Student: The target is a bacterial NIPSNAP domain-containing protein, possibly a single domain of it: MGDLVLMSMYESFSKGATAFQSFSGDPEMAALMDERSASPAGEFRGPNLFRMAYGAPTSPPRPILVQRMYHMPRKNLAQALELAPELDKLTKNLDVSIGVGLPMLATDHEMMGVVYRFNSLDHWGTAVDSMSQDPEFAALVEKANNLGAIKSSRMLMHI

The starting minibinder is: RLPLEINKESLSAEQIAEINATVGGPVKATPKEDPSGPVVELELDDDITLEQLKRIQEIAKQEN

Backbone model:
Amino acid sequence: MGDLVLMSMYESFSKGATAFQSFSGDPEMAALMDERSASPAGEFRGPNLFRMAYGAPTSPPRPILVQRMYHMPRKNLAQALELAPELDKLTKNLDVSIGVGLPMLATDHEMMGVVYRFNSLDHWGTAVDSMSQDPEFAALVEKANNLGAIKSSRMLMHI
Amino acid sequence: RLPLEINKESLSAEQIAEINATVGGPVKATPKEDPSGPVVELELDDDITLEQLKRIQEIAKQEN
């Protein structure tokens, strides 16, 4: 599937403007990314460039990331982004860092990525247990599902 | 299925064998390139446990 490129591009955007400048200054770069994708394995229609619309990366970088990708209609984008501060409040109580990414150059501009950043696998397990029992978190997920649709979830492990 | 990406170019045959033993079966490990650097993708069952993930993390940290 093409989701691996999206997760990698999130990390690139979260590391600042370097990856952003590599792509944003050259319209042909988007077409080149489609043809010479760094990870052309499997089915791949081209790399996607995302920017962080909410949340800065942590310093130091955290080793466990969970990415959830949504289809998010453009008409709902502003309303969906307003959920980010609410999610941030709930996750900060668990020492979880979040980020929200929006497409800049992508095959589908109605995508929204939410990344959750954890200090360890034990932290991830504890946080997931807490969030799964939290009715405020469930309400936020329900709001997000009324605005868009979850498409994929994956974990990134930095060694 | 749970896609897990690890920021390494590859895993050794010994590492793959230890991961297979940890999860009780062969795991597809696919090297991939992305803008942030090389990764290896593991396709894991969605019933994988926290302890199995921790074992995979320790195996992946081993030097080749």

How does it sit?

Tutor: Every structure and binding effect we discuss is computed, not measured. The binder's first strand pairs with a target strand through backbone hydrogen bonds to M155 and M157, and binder E5 forms a salt bridge with target R154. The binder's second helix rests on target L121, D122, W124, M157 and I159. Each round makes substitutions in the binder and is compared with the baseline, the best design so far.

Student: Does E33D/P35G/L53N tend to improve or spoil binding? E33 has no steady contact, P35 grazes target S8, M9 and S12, and helix residue L53 lies against target L121 and W124.

Tutor: It is predicted to spoil it badly, and no reliable pose emerges. Polar asparagine may suit that hydrophobic patch poorly, but the three effects cannot be separated.

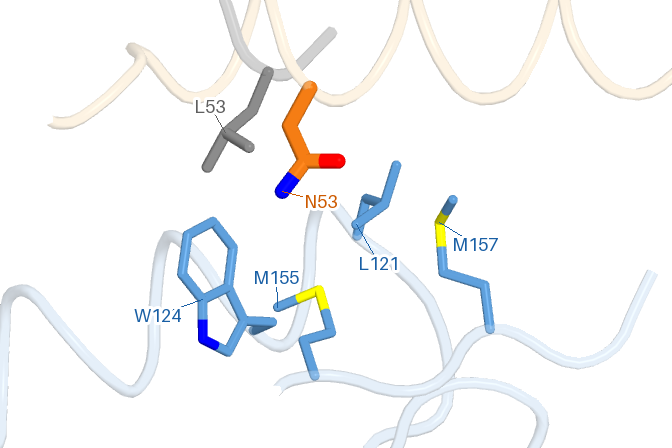
L53N beside target L121, W124, M155 and M157, with the old side chain gray, the new one orange and target residues blue. In every panel, a dashed line is a polar contact in that particular model; the text follows the consensus of the predictions, so the two can differ.

Student: Rate L53V, at that same contact with target L121 and W124, as positive, negative or null for affinity.

Tutor: Null, the prediction suggests, so the baseline stays. The pose shifts, and valine keeps L121 but loses W124. A smaller hydrophobic residue seems tolerable.

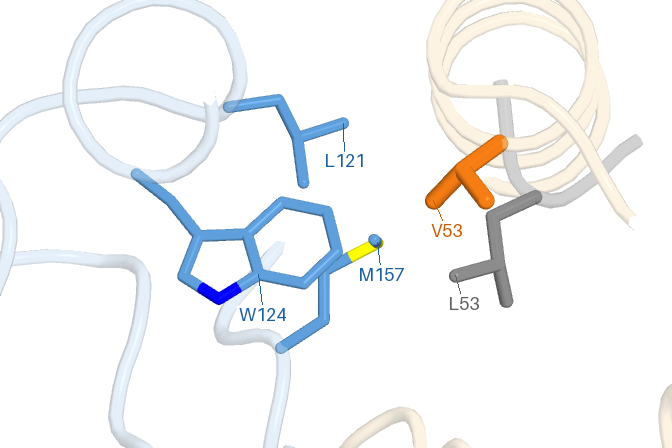
L53V beside target L121, W124 and M157.

Student: L50, on the same helix, also touches target L121 and W124. Is the L50F variant affinity-enhancing, affinity-reducing or neutral?

Tutor: Affinity-reducing, as modelled. Phenylalanine keeps both contacts and adds target D122, but the binder moves, perhaps because the ring is too bulky here.

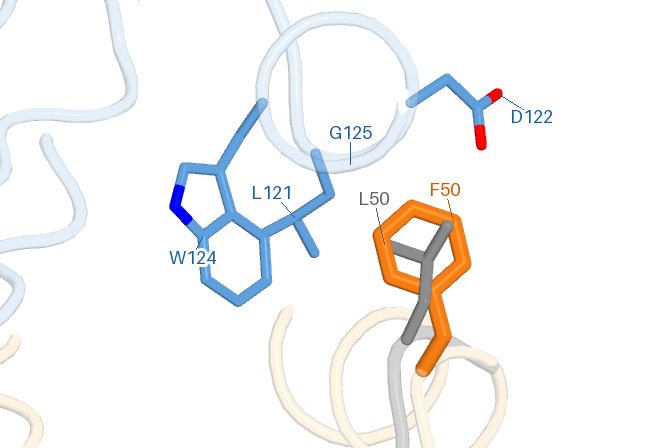
L50F beside target L121, D122, W124 and G125.

Student: Classify I6L/E33K/Q57V as enhancing, neutral or detrimental. Strand residue I6 touches target I159, E33 has no steady partner, and helix residue Q57 meets target L121 and M157.

Tutor: Strongly detrimental in the prediction, which cannot place the binder with confidence. Valine is shorter than glutamine and less suited to helices, and leucine reshapes the strand's surface, but no single culprit can be named.

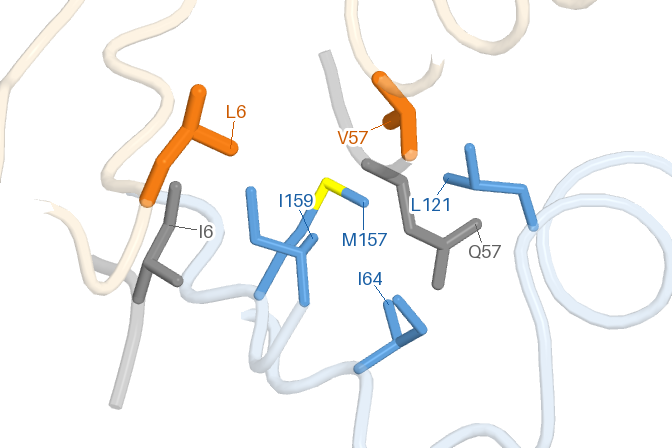
Q57V and I6L beside target I64, L121, M157 and I159.

Student: Would D34S/L53N/K54E leave binding unaffected? Binder D34, in a loop, touches target S8, L53 covers target L121 and W124, and K54 lies against target L121 and forms a salt bridge with D122.

Tutor: No, predicted binding drops sharply, with no trustworthy pose. Putting a negative charge beside D122 and a polar group on the hydrophobic patch could both contribute.

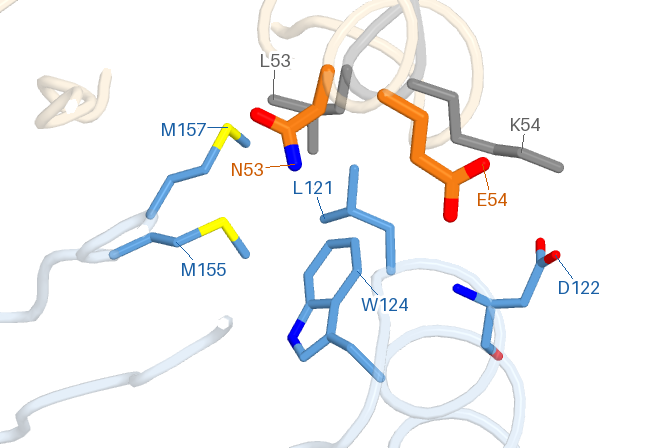
L53N and K54E, laid onto the earlier design's pose, beside target L121, D122 and W124.

Student: What does E33R/P35F/L53D do to the strength of the complex? Again, E33 is free, P35 skims target S8, M9 and S12, and L53 meets target L121 and W124.

Tutor: It greatly weakens the modelled complex and leaves the pose uncertain. Burying aspartate against hydrophobic residues is a plausible cost, though the other substitutions may matter too.

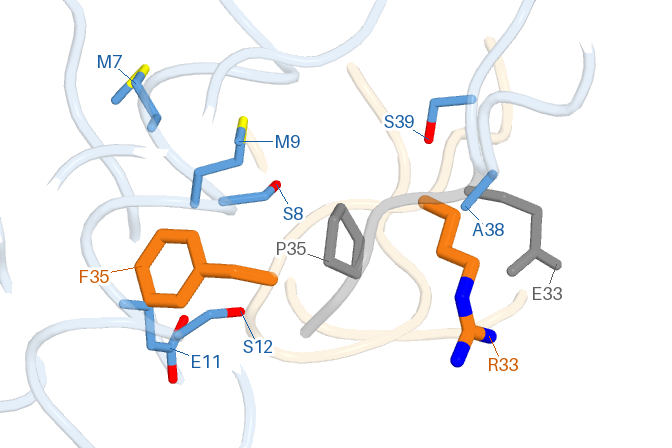
P35F and E33R, laid onto the earlier design's pose, near target S8, M9, S12, A38 and S39.

Student: Does E33I alone improve or spoil binding? That glutamate, on the second strand, has no lasting target contact.

Tutor: It seems to do neither in the prediction. The pose shifts, but isoleucine finds no steady partner either. The starting design is still the baseline.

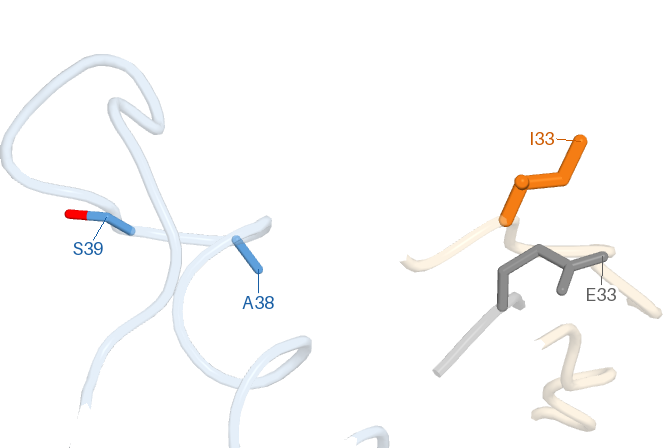
E33I near target A38 and S39.

Student: How would you rate P3I for affinity? P3, on the first strand, leans on target R154 and shares a backbone hydrogen bond with M155.

Tutor: Positive, by prediction, and it joins the baseline. Isoleucine makes the same contacts in a shifted pose, so they don't explain the gain. It may help by favoring strand geometry more than proline does.

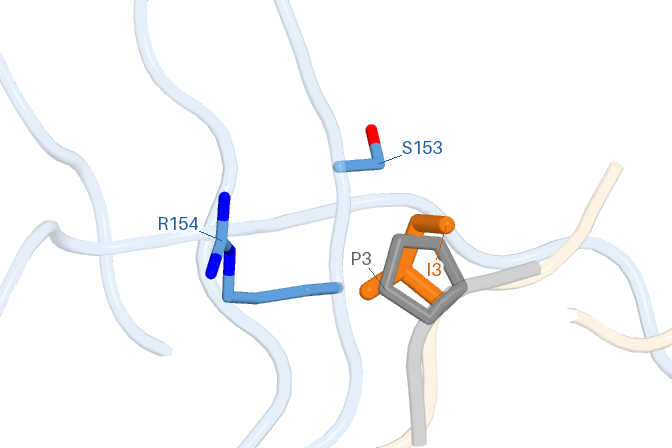
P3I beside target S153 and R154.

Student: Classify the K54Y variant, which replaces the lysine touching target L121 and paired with D122.

Tutor: Strongly affinity-reducing, as computed. In a shifted pose, tyrosine still touches both and hydrogen-bonds to D122's side chain and backbone. Those bonds apparently cannot replace the salt bridge.

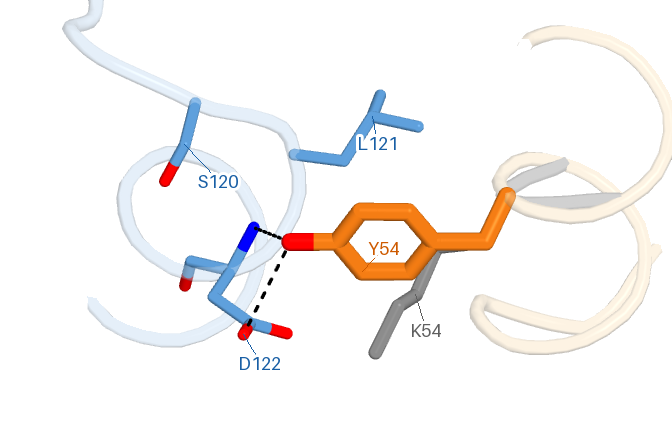
K54Y beside target S120, L121 and D122, with the old binder laid onto the new pose.

Student: L2, on the first strand, makes no steady target contact. Is L2F enhancing, neutral or detrimental?

Tutor: Enhancing for predicted affinity, so the baseline now carries L2F/P3I. The pose adjusts, and phenylalanine reaches target W124 and M155. Its larger ring probably covers hydrophobic surface that leucine misses.

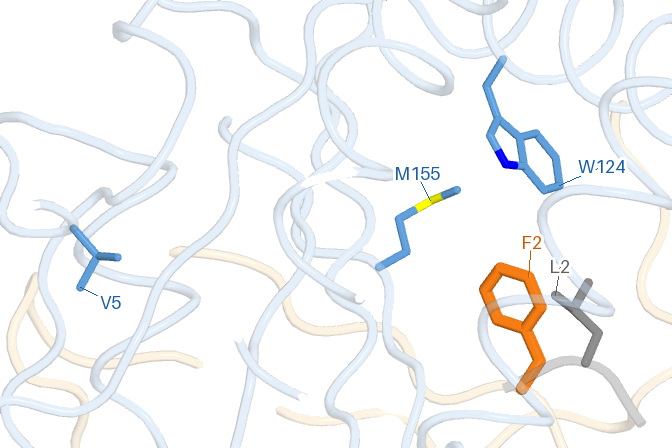
L2F beside target V5, W124 and M155.

Student: Is it true that L4F would leave binding unaffected? L4, on the same strand, sits against target M155 and M157.

Tutor: No, computed binding falls steeply. Phenylalanine keeps those partners, but the pose moves: binder I6 loses target M157, and binder L53 loses target L121. The ring may wedge the surfaces apart.

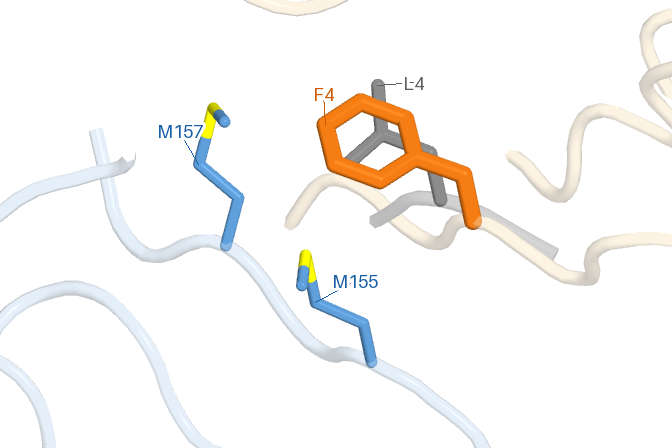
L4F beside target M155 and M157.

Student: What does E5F/N7S/K54E do to the complex? E5 touches target L156 and pairs with R154, near the target's negatively charged D34. N7, in the following loop, hydrogen-bonds to target H158 and the backbones of M157 and I159. K54 pairs with target D122.

Tutor: It is predicted to weaken it. The strand pairing survives, but the salt bridges go, S7 loses H158, and E54 faces D122's like charge. As the pose shifts, binder K8 gains target I159 and binder I6 loses M157. Lost charge pairing is a likely cause, though this round isolates nothing.

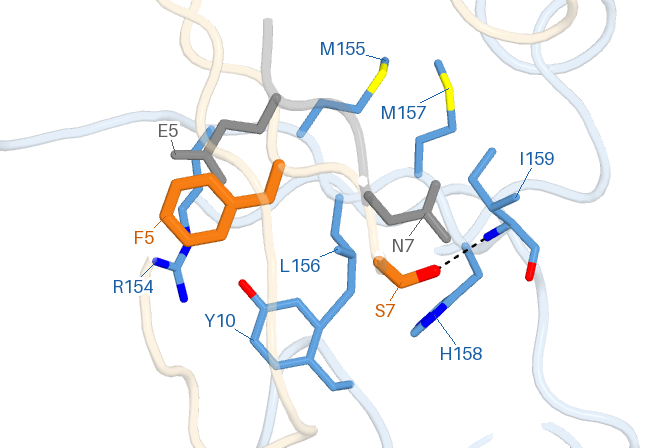
E5F and N7S along target R154 through I159.

Student: Does N7T tend to improve or spoil binding, given that asparagine's bonds to target M157, H158 and I159?

Tutor: Neither, as modelled, so the baseline holds. The pose shifts, and threonine keeps the bonds to the target backbone and touches L156 and H158, without the H158 hydrogen bond. The trade may simply be even.

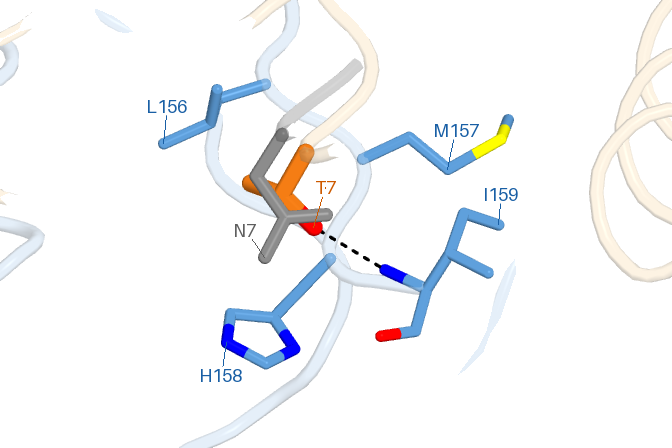
N7T beside target L156, M157, H158 and I159.

Student: Rate E5K/D34E/L53N for affinity. E5 pairs with target R154, binder D34 now lies near the target's own D34, and L53 rests on target L121 and W124.

Tutor: Very negative, by prediction, and no dependable pose appears. Lysine could repel R154, but every variant with a polar residue at 53 has fared this badly, so E5K's share is unclear.

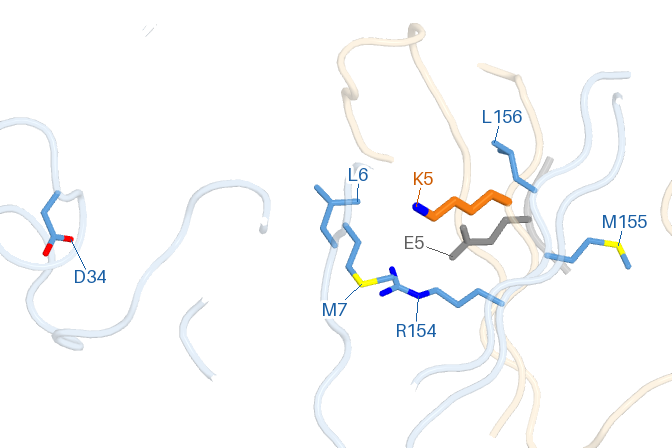
E5K near target D34, R154, M155 and L156.

Student: How would you classify the F2Q variant? F2 lies against target W124 and M155.

Tutor: Affinity-reducing, in the prediction. The binder shifts, and glutamine holds neither contact, which supports the idea that the ring's hydrophobic packing matters.

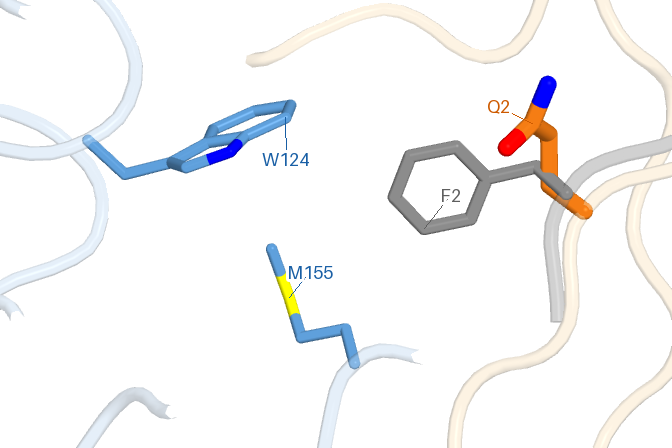
F2Q beside target W124 and M155.

Student: Is N7T/D34Y/E41R enhancing, neutral or detrimental? N7 bonds to target M157, H158 and I159, binder D34 sits near target D34, and E41, on the third strand, has no steady contact.

Tutor: Enhancing for computed affinity, and all three enter the baseline. In a shifted pose, T7 again touches target L156 and H158, Y34 grazes target R154, and R41 comes near R154's like charge. Relief of the repulsion between the aspartates may explain the gain. N7T alone is predicted neutral, but neither of the others appears on its own.

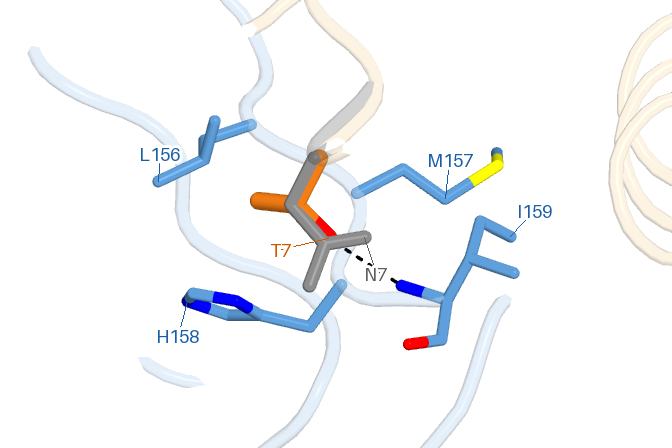
N7T beside target L156, M157, H158 and I159, with the old binder laid onto the new pose.

Student: Which design comes out best overall?

Tutor: The one carrying L2F/P3I/N7T/D34Y/E41R, predicted to bind far better than the start, with a confidently modelled interface: RFILEITKESLSAEQIAEINATVGGPVKATPKEYPSGPVVRLELDDDITLEQLKRIQEIAKQEN

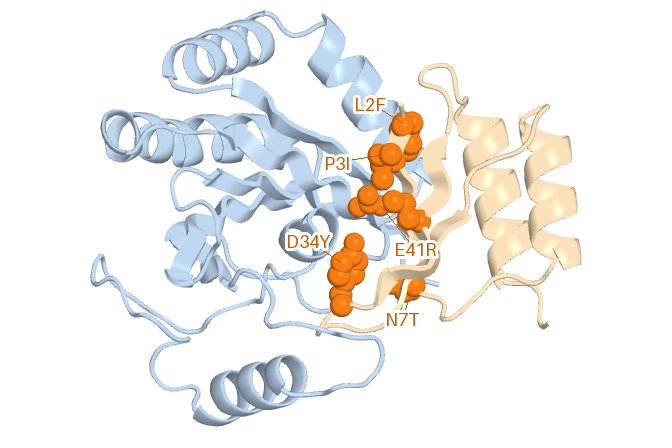
The whole final complex, with the target pale blue, the binder pale orange and side chains that differ from the start as orange spheres.

Student: So what does this target want from a binder?

Tutor: The predictions favor a strand paired with target M155 and M157, backed by a helix over target L121 and W124. On that strand, they favor phenylalanine at 2 to reach W124, isoleucine over proline at 3, and leucine at 4. The best design also keeps E5 against target R154, and I6 against M157 and I159, while position 7 accepts asparagine or threonine.

On the helix, they favor leucine at 50, leucine or valine at 53, and lysine at 54 opposite target D122. Binder Q57, A60 and K61 complete the packing, though their individual worth is unknown.

They argue against phenylalanine at 4 or 50, tyrosine at 54 and glutamine at 2. Less certainly, since the evidence comes from combined substitutions, they also disfavor a polar residue at 53, losing the acid at 5, and acids facing target D122 or D34.